Side-chain edits in an antibody Fv modelled against a bacterial cold shock protein

The site on this cold shock protein from Pseudomonadota poses a mixed chemical problem. Exposed aromatic rings on its β-strands lie near lysines and an arginine-bearing loop, so a binder must cover nonpolar surface while accommodating flexible, charged side chains. All structures here are modelled, and every effect on binding is a prediction drawn from them, not a measurement.

Target sequence: MFFLFGANDVALGTVKWFNPTKGYGFIAPDDGGNDVFVHISAVEKAGYTSLVEGAKVSYELVMNRSGKQAAENLRLG

Starting Fv: VH: EVQLVESGGGLVQPGGSLRLSCAASGFLSSSDEIHWVRQAPGKGLEWVASIDLLLGDTYYADSVKGRFTISADTSKNTAYLQMNSLRAEDTAVYYCARQRLYPPSDTDNEYWGQGTLVTVSS VL: DIQMTQSPSSLSASVGDRVTITCRASQSIINLLAWYQQKPGKAPKLLIYSASKLQSGVPSRFSGSRSGTDFTLTISSLQPEDFATYYCQQGLNGIYTFGEGTKVEIK

Here is the predicted structure of the unmutated complex.
Amino acid sequence: MFFLFGANDVALGTVKWFNPTKGYGFIAPDDGGNDVFVHISAVEKAGYTSLVEGAKVSYELVMNRSGKQAAENLRLG
Amino acid sequence: EVQLVESGGGLVQPGGSLRLSCAASGFLSSSDEIHWVRQAPGKGLEWVASIDLLLGDTYYADSVKGRFTISADTSKNTAYLQMNSLRAEDTAVYYCARQRLYPPSDTDNEYWGQGTLVTVSS
Amino acid sequence: DIQMTQSPSSLSASVGDRVTITCRASQSIINLLAWYQQKPGKAPKLLIYSASKLQSGVPSRFSGSRSGTDFTLTISSLQPEDFATYYCQQGLNGIYTFGEGTKVEIK
């Protein structure tokens, strides 16, 4: 299920797990919603090589052109 | 700059098989989705198949399910379309296209090849 | 399957005209609609994605809009290089469907 929100909405969450070899992971949103997919490309774009389980992170949930959602504009924090 | 080159098209009898290749000059990665789109002579575009390179998920148009198989070998920067049990209505120019899925941004995210002709005729 | 009904199938227009092409989806596809331009013997070229976002390098005379399941491509002032066939394409749930195409011809 996909939901719509503005591209500038910042959300907060906690890294649930991230596997840099597989190239993806998940963020548990602070608001209690479904886990958020994060691809290694967003991690690298933010200047990181990986995400550590339990790290606090801010992110934008963005829907791509195929209707798949992923975290983008990550900031650890 | 990514260039895509399709190959493997040709003349084949009904019931026959062909394997199309889509060679990318840049890297294919887990960020990408590869599509095959066909166009019969004088007709519009028809999506055929796609593969998500992260998990290898594949999707097919109903018109080709069970007959066509999409695959990719990222170590060779190449995608494939195996076409079995070919029919006259499969006659078309077959294009491959690369769409970047991740990150979801408006960067350089879509390239198409020139197409390869498949003719299915007795 | 989601069906895309594209209209008109063809139109004649002059340089400088405002041209409008529409697609209707048989069910909600959110904003997951793209517009493509194709010239004879060439691969399709992406113009608009996510209903209204202009692809890099595409002139600003092209625009897209959405009202529910109705989507519109507008060319504000038609140029000689814009005579082509245009396709909409939906991408919901990993299944892609093209409209039948609209041929834009010189009047």
């Amino acid at each position: 299920m996909f939901f719509l929100f503005g591209a500038n909405d910042v959300a907060l969450g906690t890294v649930k797990w991230f596997n840099p070899t597989k190239g993806y992971g998940f963020i548990a949103p602070d608001d209690g919603g479904n886990d958020v997919f994060v691809h290694i490309s967003a991690v690298e774009k933010a200047g990181y090589t990986s995400l550590v389980e339990g790290a606090k992170v801010s992110y934008e949930l963005v829907m791509n052109r195929s209707g798949k959602q992923a975290a983008e504009n990550l900031r650890l924090g | 700059e990514v260039q895509l080159v399709e190959s493997g098209g040709g003349l084949v009898q009904p019931g026959g098989s062909l394997r199309l290749s889509c060679a990318a000059s840049g890297f294919l990665s887990s960020s990408d989705e590869i599509h095959w789109v066909r166009q019969a002579p004088g007709k519009g575009l028809e999506w055929v198949a796609s593969i998500d390179l992260l998990l290898g998920d594949t999707y097919y148009a109903d018109s080709v399910k069970g007959r066509f198989t999409i695959s990719a070998d990222t170590s060779k920067n190449t995608a494939y379309l195996q076409m079995n049990s070919l029919r006259a209505e499969d006659t078309a120019v077959y294009y491959c296209a690369r769409q970047r899925l991740y990150p979801p941004s408006d960067t350089d995210n879509e390239y198409w090849g020139q197409g390869t002709l498949v003719t299915v005729s007795s | 399957d989601i069906q895309m009904t594209q209209s008109p199938s063809s139109l004649s227009a002059s340089v400088g005209d405002r041209v409008t092409i529409t697609c209707r989806a048989s069910q909600s596809i959110i904003n997951l609609l793209a517009w493509y331009q194709q010239k004879p013997g060439k691969a399709p070229k992406l113009l608009i994605y996510s209903a209204s976002k202009l692809q890099s390098g595409v002139p600003s005379r092209f625009s897209g809009s959405r009202s529910g399941t109705d989507f519109t491509l507008t060319i504000s002032s038609l140029q000689p290089e814009d005579f082509a066939t245009y396709y909409c394409q939906q991408g919901l749930n990993g299944i892609y469907t093209f409209g039948e195409g609209t041929k834009v011809e010189i009047k």

Heavy- and light-chain residues carry the prefixes H: and L:, and target residues carry none; numbering is sequential along each chain. Each mutant is made from, and compared with, the best design so far, called the parent.

1. H:S31E/L:N93D alters two peripheral residues: H:Ser31 grazes His39 and Ser41, and L:Asn93 grazes Ser66. Relative to the parent, the pair is likely detrimental to binding. The mutant has no reliable modelled pose, so its contacts are unknown. Acids at the rim may pay a desolvation cost without finding a partner, although neither edit can be blamed individually.

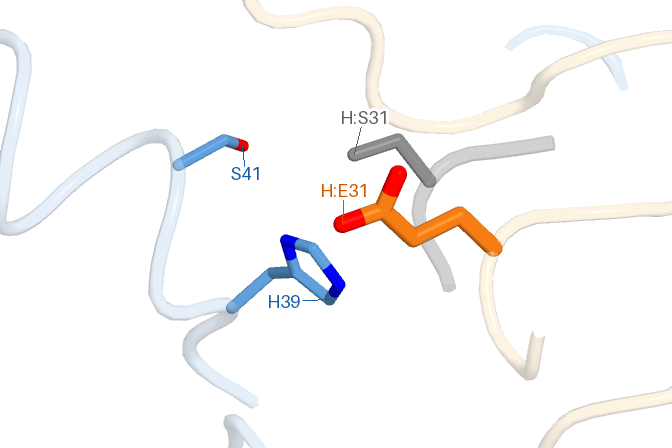
H:S31E beside His39 and Ser41, with the old side chain gray, the new one orange and target residues blue. These views use one predicted model apiece and draw its polar contacts as dashes; the text goes by what most predictions agree on, which may be fewer bonds.

2. H:D52Y/H:N109Q/L:I30T replaces a salt bridge partner of Lys68, a hydrogen-bond partner of Arg65 and a side chain resting on Met63, respectively. This variant is predicted to perform worse than the parent. Its placement is uncertain. Tyrosine cannot balance the charge of Lys68 as aspartate does, which is one plausible cost among the three changes.

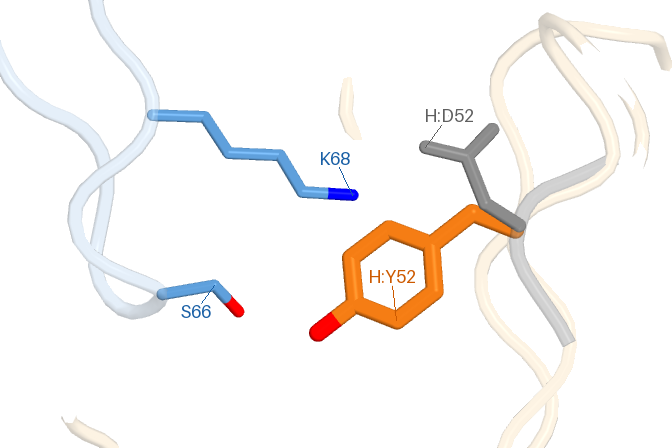
H:D52Y near Ser66 and Lys68, overlaid on the parent's pose.

3. H:S31G/H:S105Y removes the serine side chain near His39 and enlarges H:Ser105, which lies in CDR-H3 at the edge of contact with Lys45 and Glu72. The modelled complex seems more loosely bound. No dependable geometry emerges. Glycine may loosen CDR-H1, or the ring may fit poorly beside the charged pair.

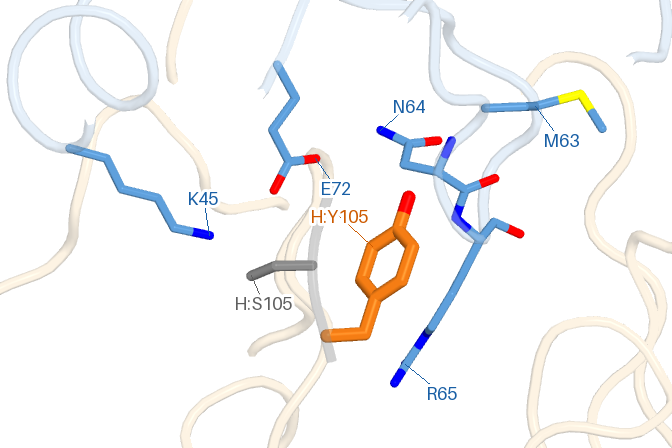
H:S105Y with Lys45, Arg65 and Glu72, overlaid on the parent's pose.

4. H:P103L/H:S105L puts leucine in place of a proline lying against Glu72 and the serine near Lys45. Judged against the parent, it confers diminished predicted binding. The interface cannot be modelled with confidence. Losing proline could relax the shape of CDR-H3, and leucine offers nothing polar to these charged neighbours.

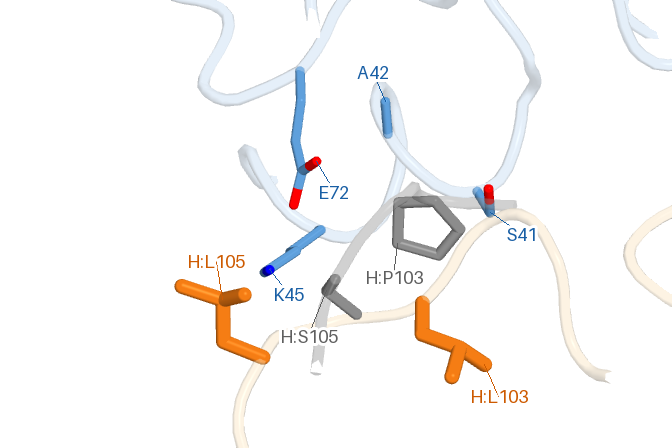
H:P103L/H:S105L with Ser41, Lys45 and Glu72, overlaid on the parent's pose.

5. H:Y59F/H:E110D removes a hydroxyl from a tyrosine that skims Lys68 and shortens a glutamate that forms a salt bridge with Arg65. This form is expected to grip the target less tightly. Its pose is unresolved. Aspartate keeps the charge but may lack the reach in this arrangement, and the lost hydroxyl could also matter.

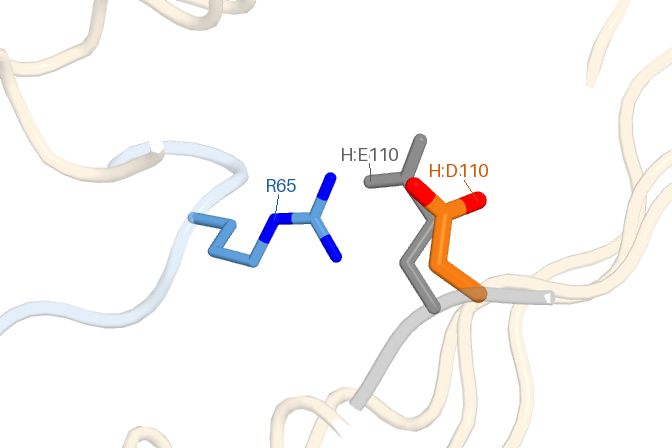
H:E110D beside Arg65.

6. H:S30T/H:S31Y enlarges adjacent CDR-H1 serines, the first hydrogen-bonded to His39 and the second only brushing His39 and Ser41. The edits are likely unfavourable for binding relative to the parent. No trustworthy contacts can be assigned, but added bulk may crowd the approach to the histidine.

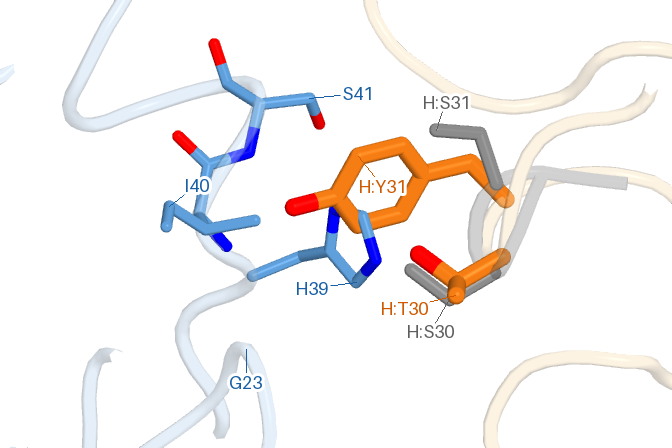
H:S30T/H:S31Y near His39 and Ser41, overlaid on the parent's pose.

7. L:L32F/L:G91E changes a leucine lying on Met63 and Gly67 and a glycine marginally touching Ser66. The variant is predicted to perform on par with the parent, which is retained. L:Phe32 keeps the leucine's contacts and adds Arg65, while L:Glu91 forms a salt bridge with that arginine. However, L:Ile30 leaves Met63. That loss, or the cost of desolvating the glutamate, may offset the gains.

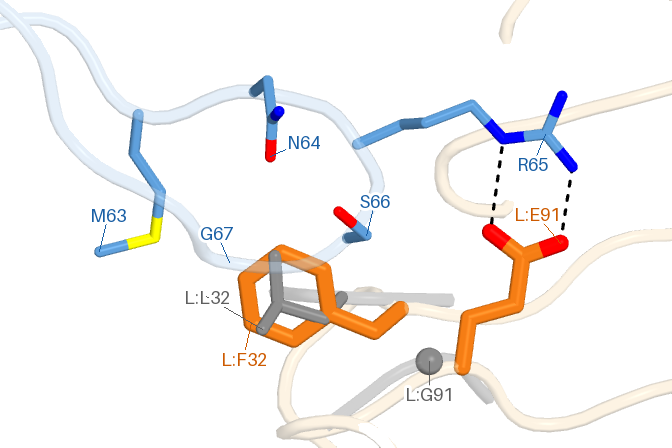
L:L32F/L:G91E along the target segment from Met63 to Gly67.

8. H:L54Y/H:S105T edits the CDR-H2 leucine that covers Tyr24, Phe37 and His39, along with the serine near Lys45 and Glu72. The complex seems less tightly bound in the prediction. The mutant lacks a well-defined pose. An aromatic patch need not favour another ring, and tyrosine may be too large for the space that leucine fills.

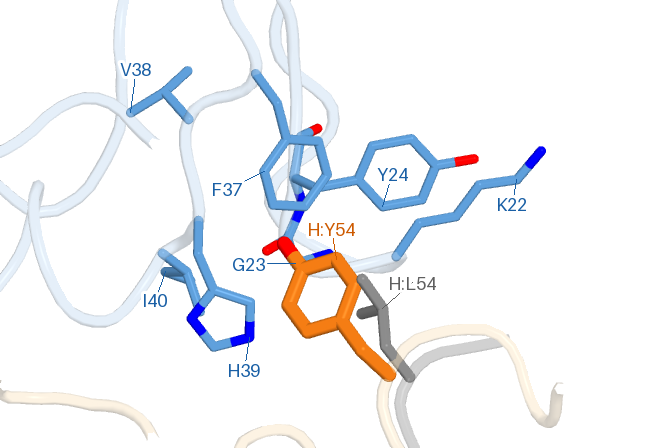
H:L54Y with Tyr24, Phe37 and His39, overlaid on the parent's pose.

9. H:Y102F/H:S105E/L:S50M changes a tyrosine seated against Phe37, His39 and Ala70, and two serines with only glancing contacts, one to Lys45 and Glu72 and the other to Arg65. Against the parent, the combination confers diminished computed binding. Its docking is too uncertain to explain the result. Glutamate could in principle pair with Lys45, but any benefit may be masked by the missing hydroxyl or the bulkier methionine.

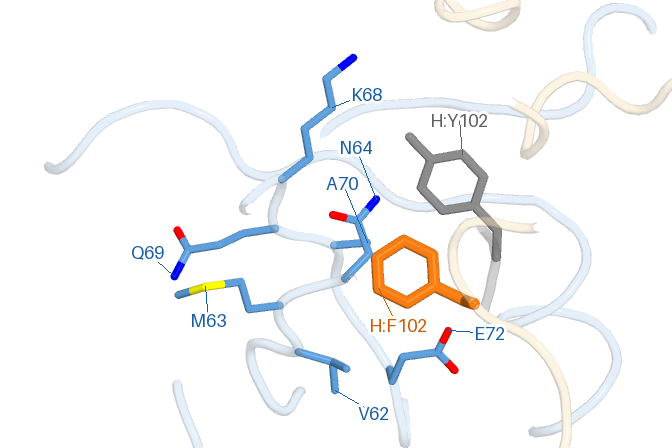
H:Y102F with Val62, Asn64 and Ala70.

10. H:S31D/H:L54F alters the serine bordering His39 and Ser41 and the leucine on the aromatic patch. This form is predicted to grip the target far less tightly. No credible pose results. Both rings tried at H:54 accompany losses, suggesting a shape mismatch there, although neither is tested alone.

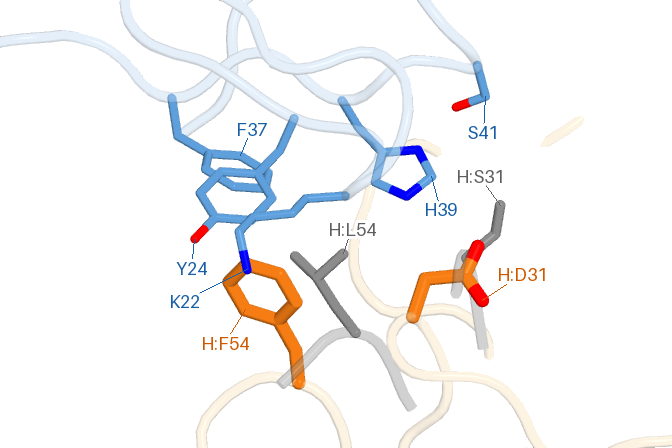
H:S31D/H:L54F with Tyr24, Phe37, His39 and Ser41.

11. H:S105D/L:G91N edits two small residues that scarcely reach the target, the serine near Lys45 and Glu72 and the glycine near Ser66. The pair is likely beneficial for binding, and the mutant becomes the parent. H:Asp105 forms a salt bridge with Lys45, and L:Asn91 hydrogen-bonds to the Arg65 backbone. H:Leu101 gains contact with Ser66, while H:Tyr102 loses Ala70. Short polar groups seem to turn near misses into specific interactions, though their separate contributions are unknown.

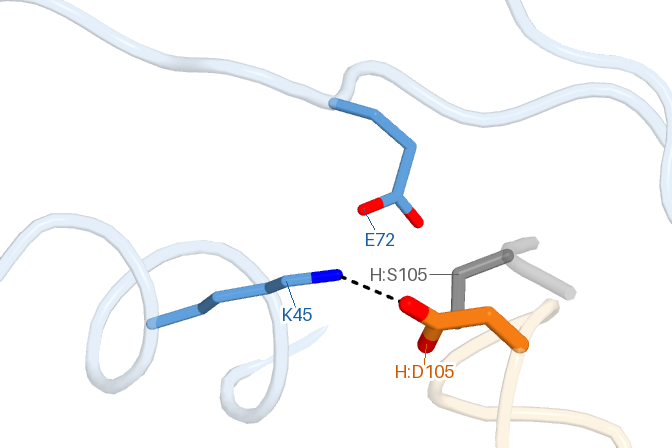
H:S105D beside Lys45 and Glu72.

12. H:S31D/H:Q99I/L:Y96H replaces the serine skimming His39, a glutamine lying against Arg65 and a tyrosine hydrogen-bonded to Ser66. The variant is predicted to outperform the parent, and all three edits are carried forward. H:Asp31 hydrogen-bonds to His39 as H:Ser30 ceases to, H:Ile99 has no persistent contact, and L:His96 only grazes Ser66. The pose shifts: H:Leu55 reaches Phe37, H:Tyr59 meets Lys68 and H:Tyr102 hydrogen-bonds to Asn64, while H:Pro104 leaves Asn64 and Glu72. This reseating may account for the gain. H:S31D also appears in mutant 10, so that loss may reflect H:L54F or the different background.

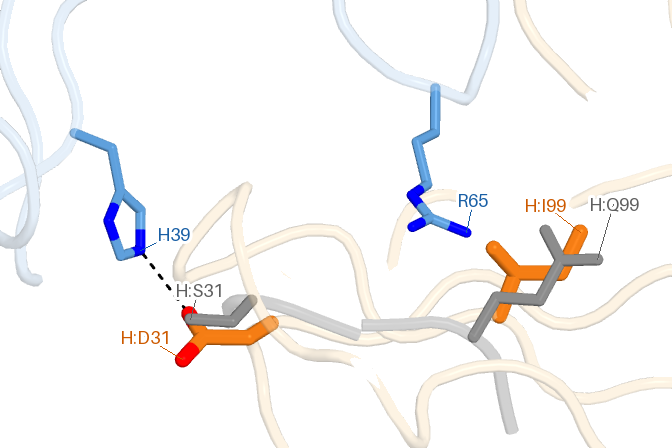
H:S31D/H:Q99I with His39 and Arg65.

13. H:D31Q/H:D105S/L:N93D changes the aspartate bonded to His39, an aspartate with no steady contact in the current pose, and an asparagine whose backbone bonds to that of Gly67. The modelled complex seems much more loosely bound. H:Gln31 only brushes His39, and neither H:Ser105 nor L:Asp93 holds a contact. The pose moves again, undoing the gains of H:Leu55, H:Tyr59 and H:Tyr102. H:Ser30 regains His39, H:Leu101 meets Asn64 and H:Glu110 pairs with Arg65, evidently without compensating. The replaced residues may together stabilize the parent's seating.

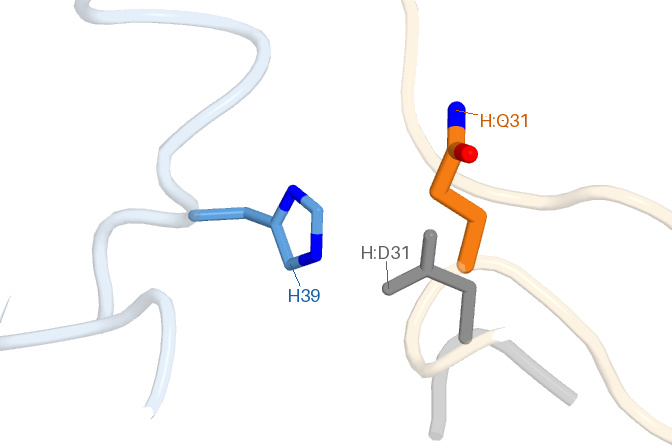
H:D31Q beside His39.

14. H:Y102L/H:P104Y/L:N91L replaces the tyrosine that lies on Phe37 and His39 and bonds to Asn64, a proline loosely bordering Ser41, Arg65 and Glu72, and the asparagine that touches Ser66 and bonds to the Arg65 backbone. Compared with the parent, the set confers greatly diminished predicted binding. H:Leu102 retains only His39, H:Tyr104 finds no stable partner, and L:Leu91 keeps only Ser66. Hydrogen bonds from L:Gln55 to Arg65 and from L:Asn93 to Gly67 also disappear. Leucine side chains cannot hydrogen-bond, which probably weakens the hold on the target loop.

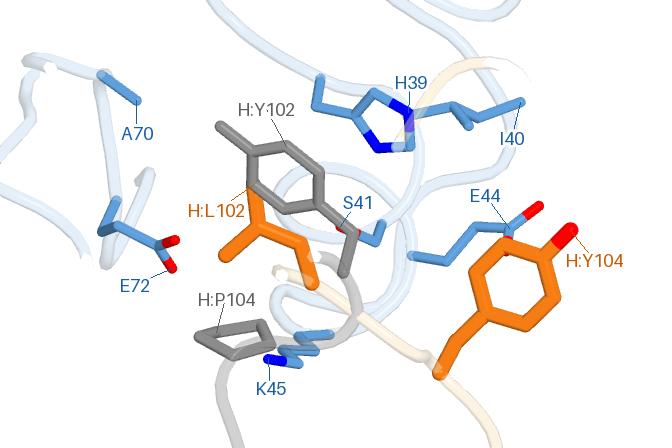
H:Y102L/H:P104Y with His39, Ser41, Lys45 and Glu72.

15. H:P104I/H:N109P/L:Y49E changes the same loosely engaged proline and two residues lying against Arg65: an asparagine that also hydrogen-bonds to it, and a framework tyrosine. This form is predicted to grip the target far more tightly and becomes the parent. H:Ile104 settles against Val62, Asn64 and Glu72, L:Glu49 forms a salt bridge with Arg65, and H:Pro109 makes no lasting contact. H:Ile99, H:Tyr102 and H:Pro103 gain packing against Arg65, Asn64 and Ser41, respectively, while L:Gln55 releases Arg65. Isoleucine plausibly fits where tyrosine does not, glutamate balances the arginine's charge, and proline may stiffen CDR-H3, but no edit is isolated.

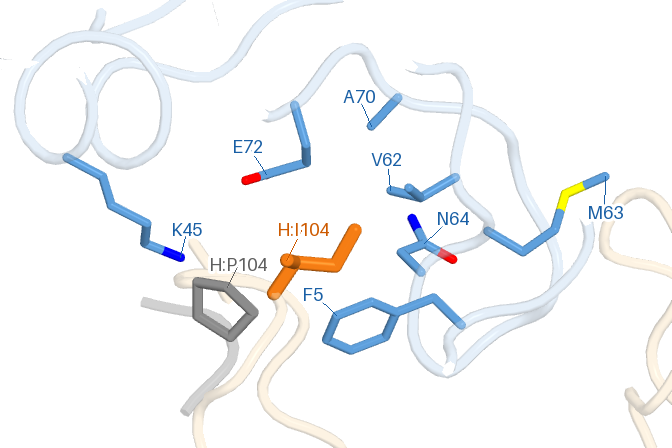
H:P104I with Val62, Asn64, Ala70 and Glu72.

16. H:L54E/L:K53Y replaces the leucine resting on Tyr24 and Phe37 and a CDR-L2 lysine with no consistent target contact. Relative to the parent, the pair is likely to be strongly detrimental to binding. The binder can no longer be placed reliably. A carboxylate against aromatic faces would lose both hydration and nonpolar packing, making H:L54E the likelier cause.

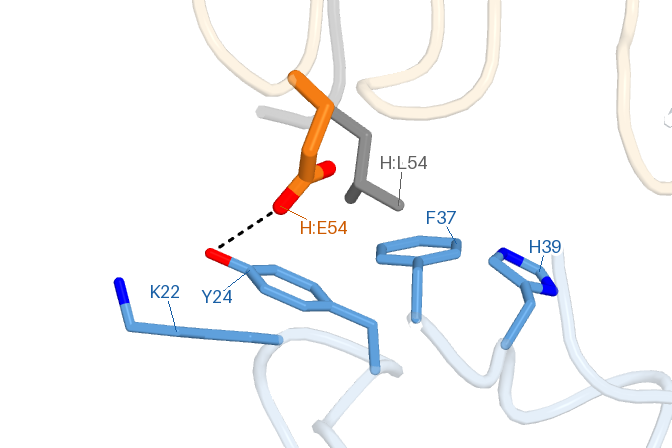
H:L54E with Lys22, Tyr24, Phe37 and His39.

The best design overall is mutant 15, which carries H:S31D/H:Q99I/H:P104I/H:S105D/H:N109P and L:Y49E/L:G91N/L:Y96H. It has a confidently modelled interface and is predicted to bind far better than the starting Fv.

Final Fv: VH: EVQLVESGGGLVQPGGSLRLSCAASGFLSSDDEIHWVRQAPGKGLEWVASIDLLLGDTYYADSVKGRFTISADTSKNTAYLQMNSLRAEDTAVYYCARIRLYPIDDTDPEYWGQGTLVTVSS VL: DIQMTQSPSSLSASVGDRVTITCRASQSIINLLAWYQQKPGKAPKLLIESASKLQSGVPSRFSGSRSGTDFTLTISSLQPEDFATYYCQQNLNGIHTFGEGTKVEIK

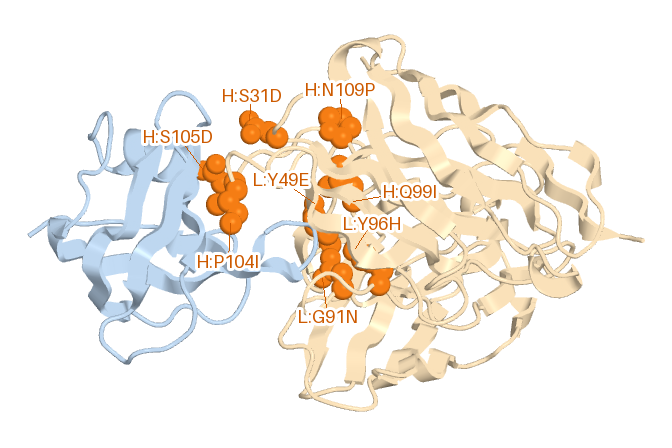
The final complex, with the target pale blue, the binder pale orange and side chains that differ from the start as orange spheres.

The predictions favour aliphatic cover for the target's nonpolar surfaces: H:Leu54 and H:Leu55 on Tyr24 and Phe37, H:Ile104 on Val62, and L:Leu32 on Met63. H:Tyr102 connects the aromatic patch to Asn64, offering both a ring and hydrogen-bonding capacity, while H:Pro103 rests on Ser41.

Around this core, they favour well-placed acids: H:Glu33 and H:Asp52 for Lys68, H:Asp105 for Lys45, L:Glu49 for Arg65, and H:Asp31 as a hydrogen-bond partner for His39. The target loop is further held by H:Ile99 and H:Leu101 against Arg65, L:His96 against Ser66, and hydrogen bonds from H:Asp108, L:Asn91 and L:Asn93 to its backbone.

The predictions disfavour rings or a carboxylate at H:54, tyrosine at H:52 or H:104, leucine at H:102 or L:91, and replacing H:Tyr102 generally. Extra negative charge is not enough: at H:31 and H:105, aspartate appears in improved mutants, whereas glutamate and tyrosine appear only in poorer ones. Because every mutant combines edits, these preferences remain inferences about individual positions.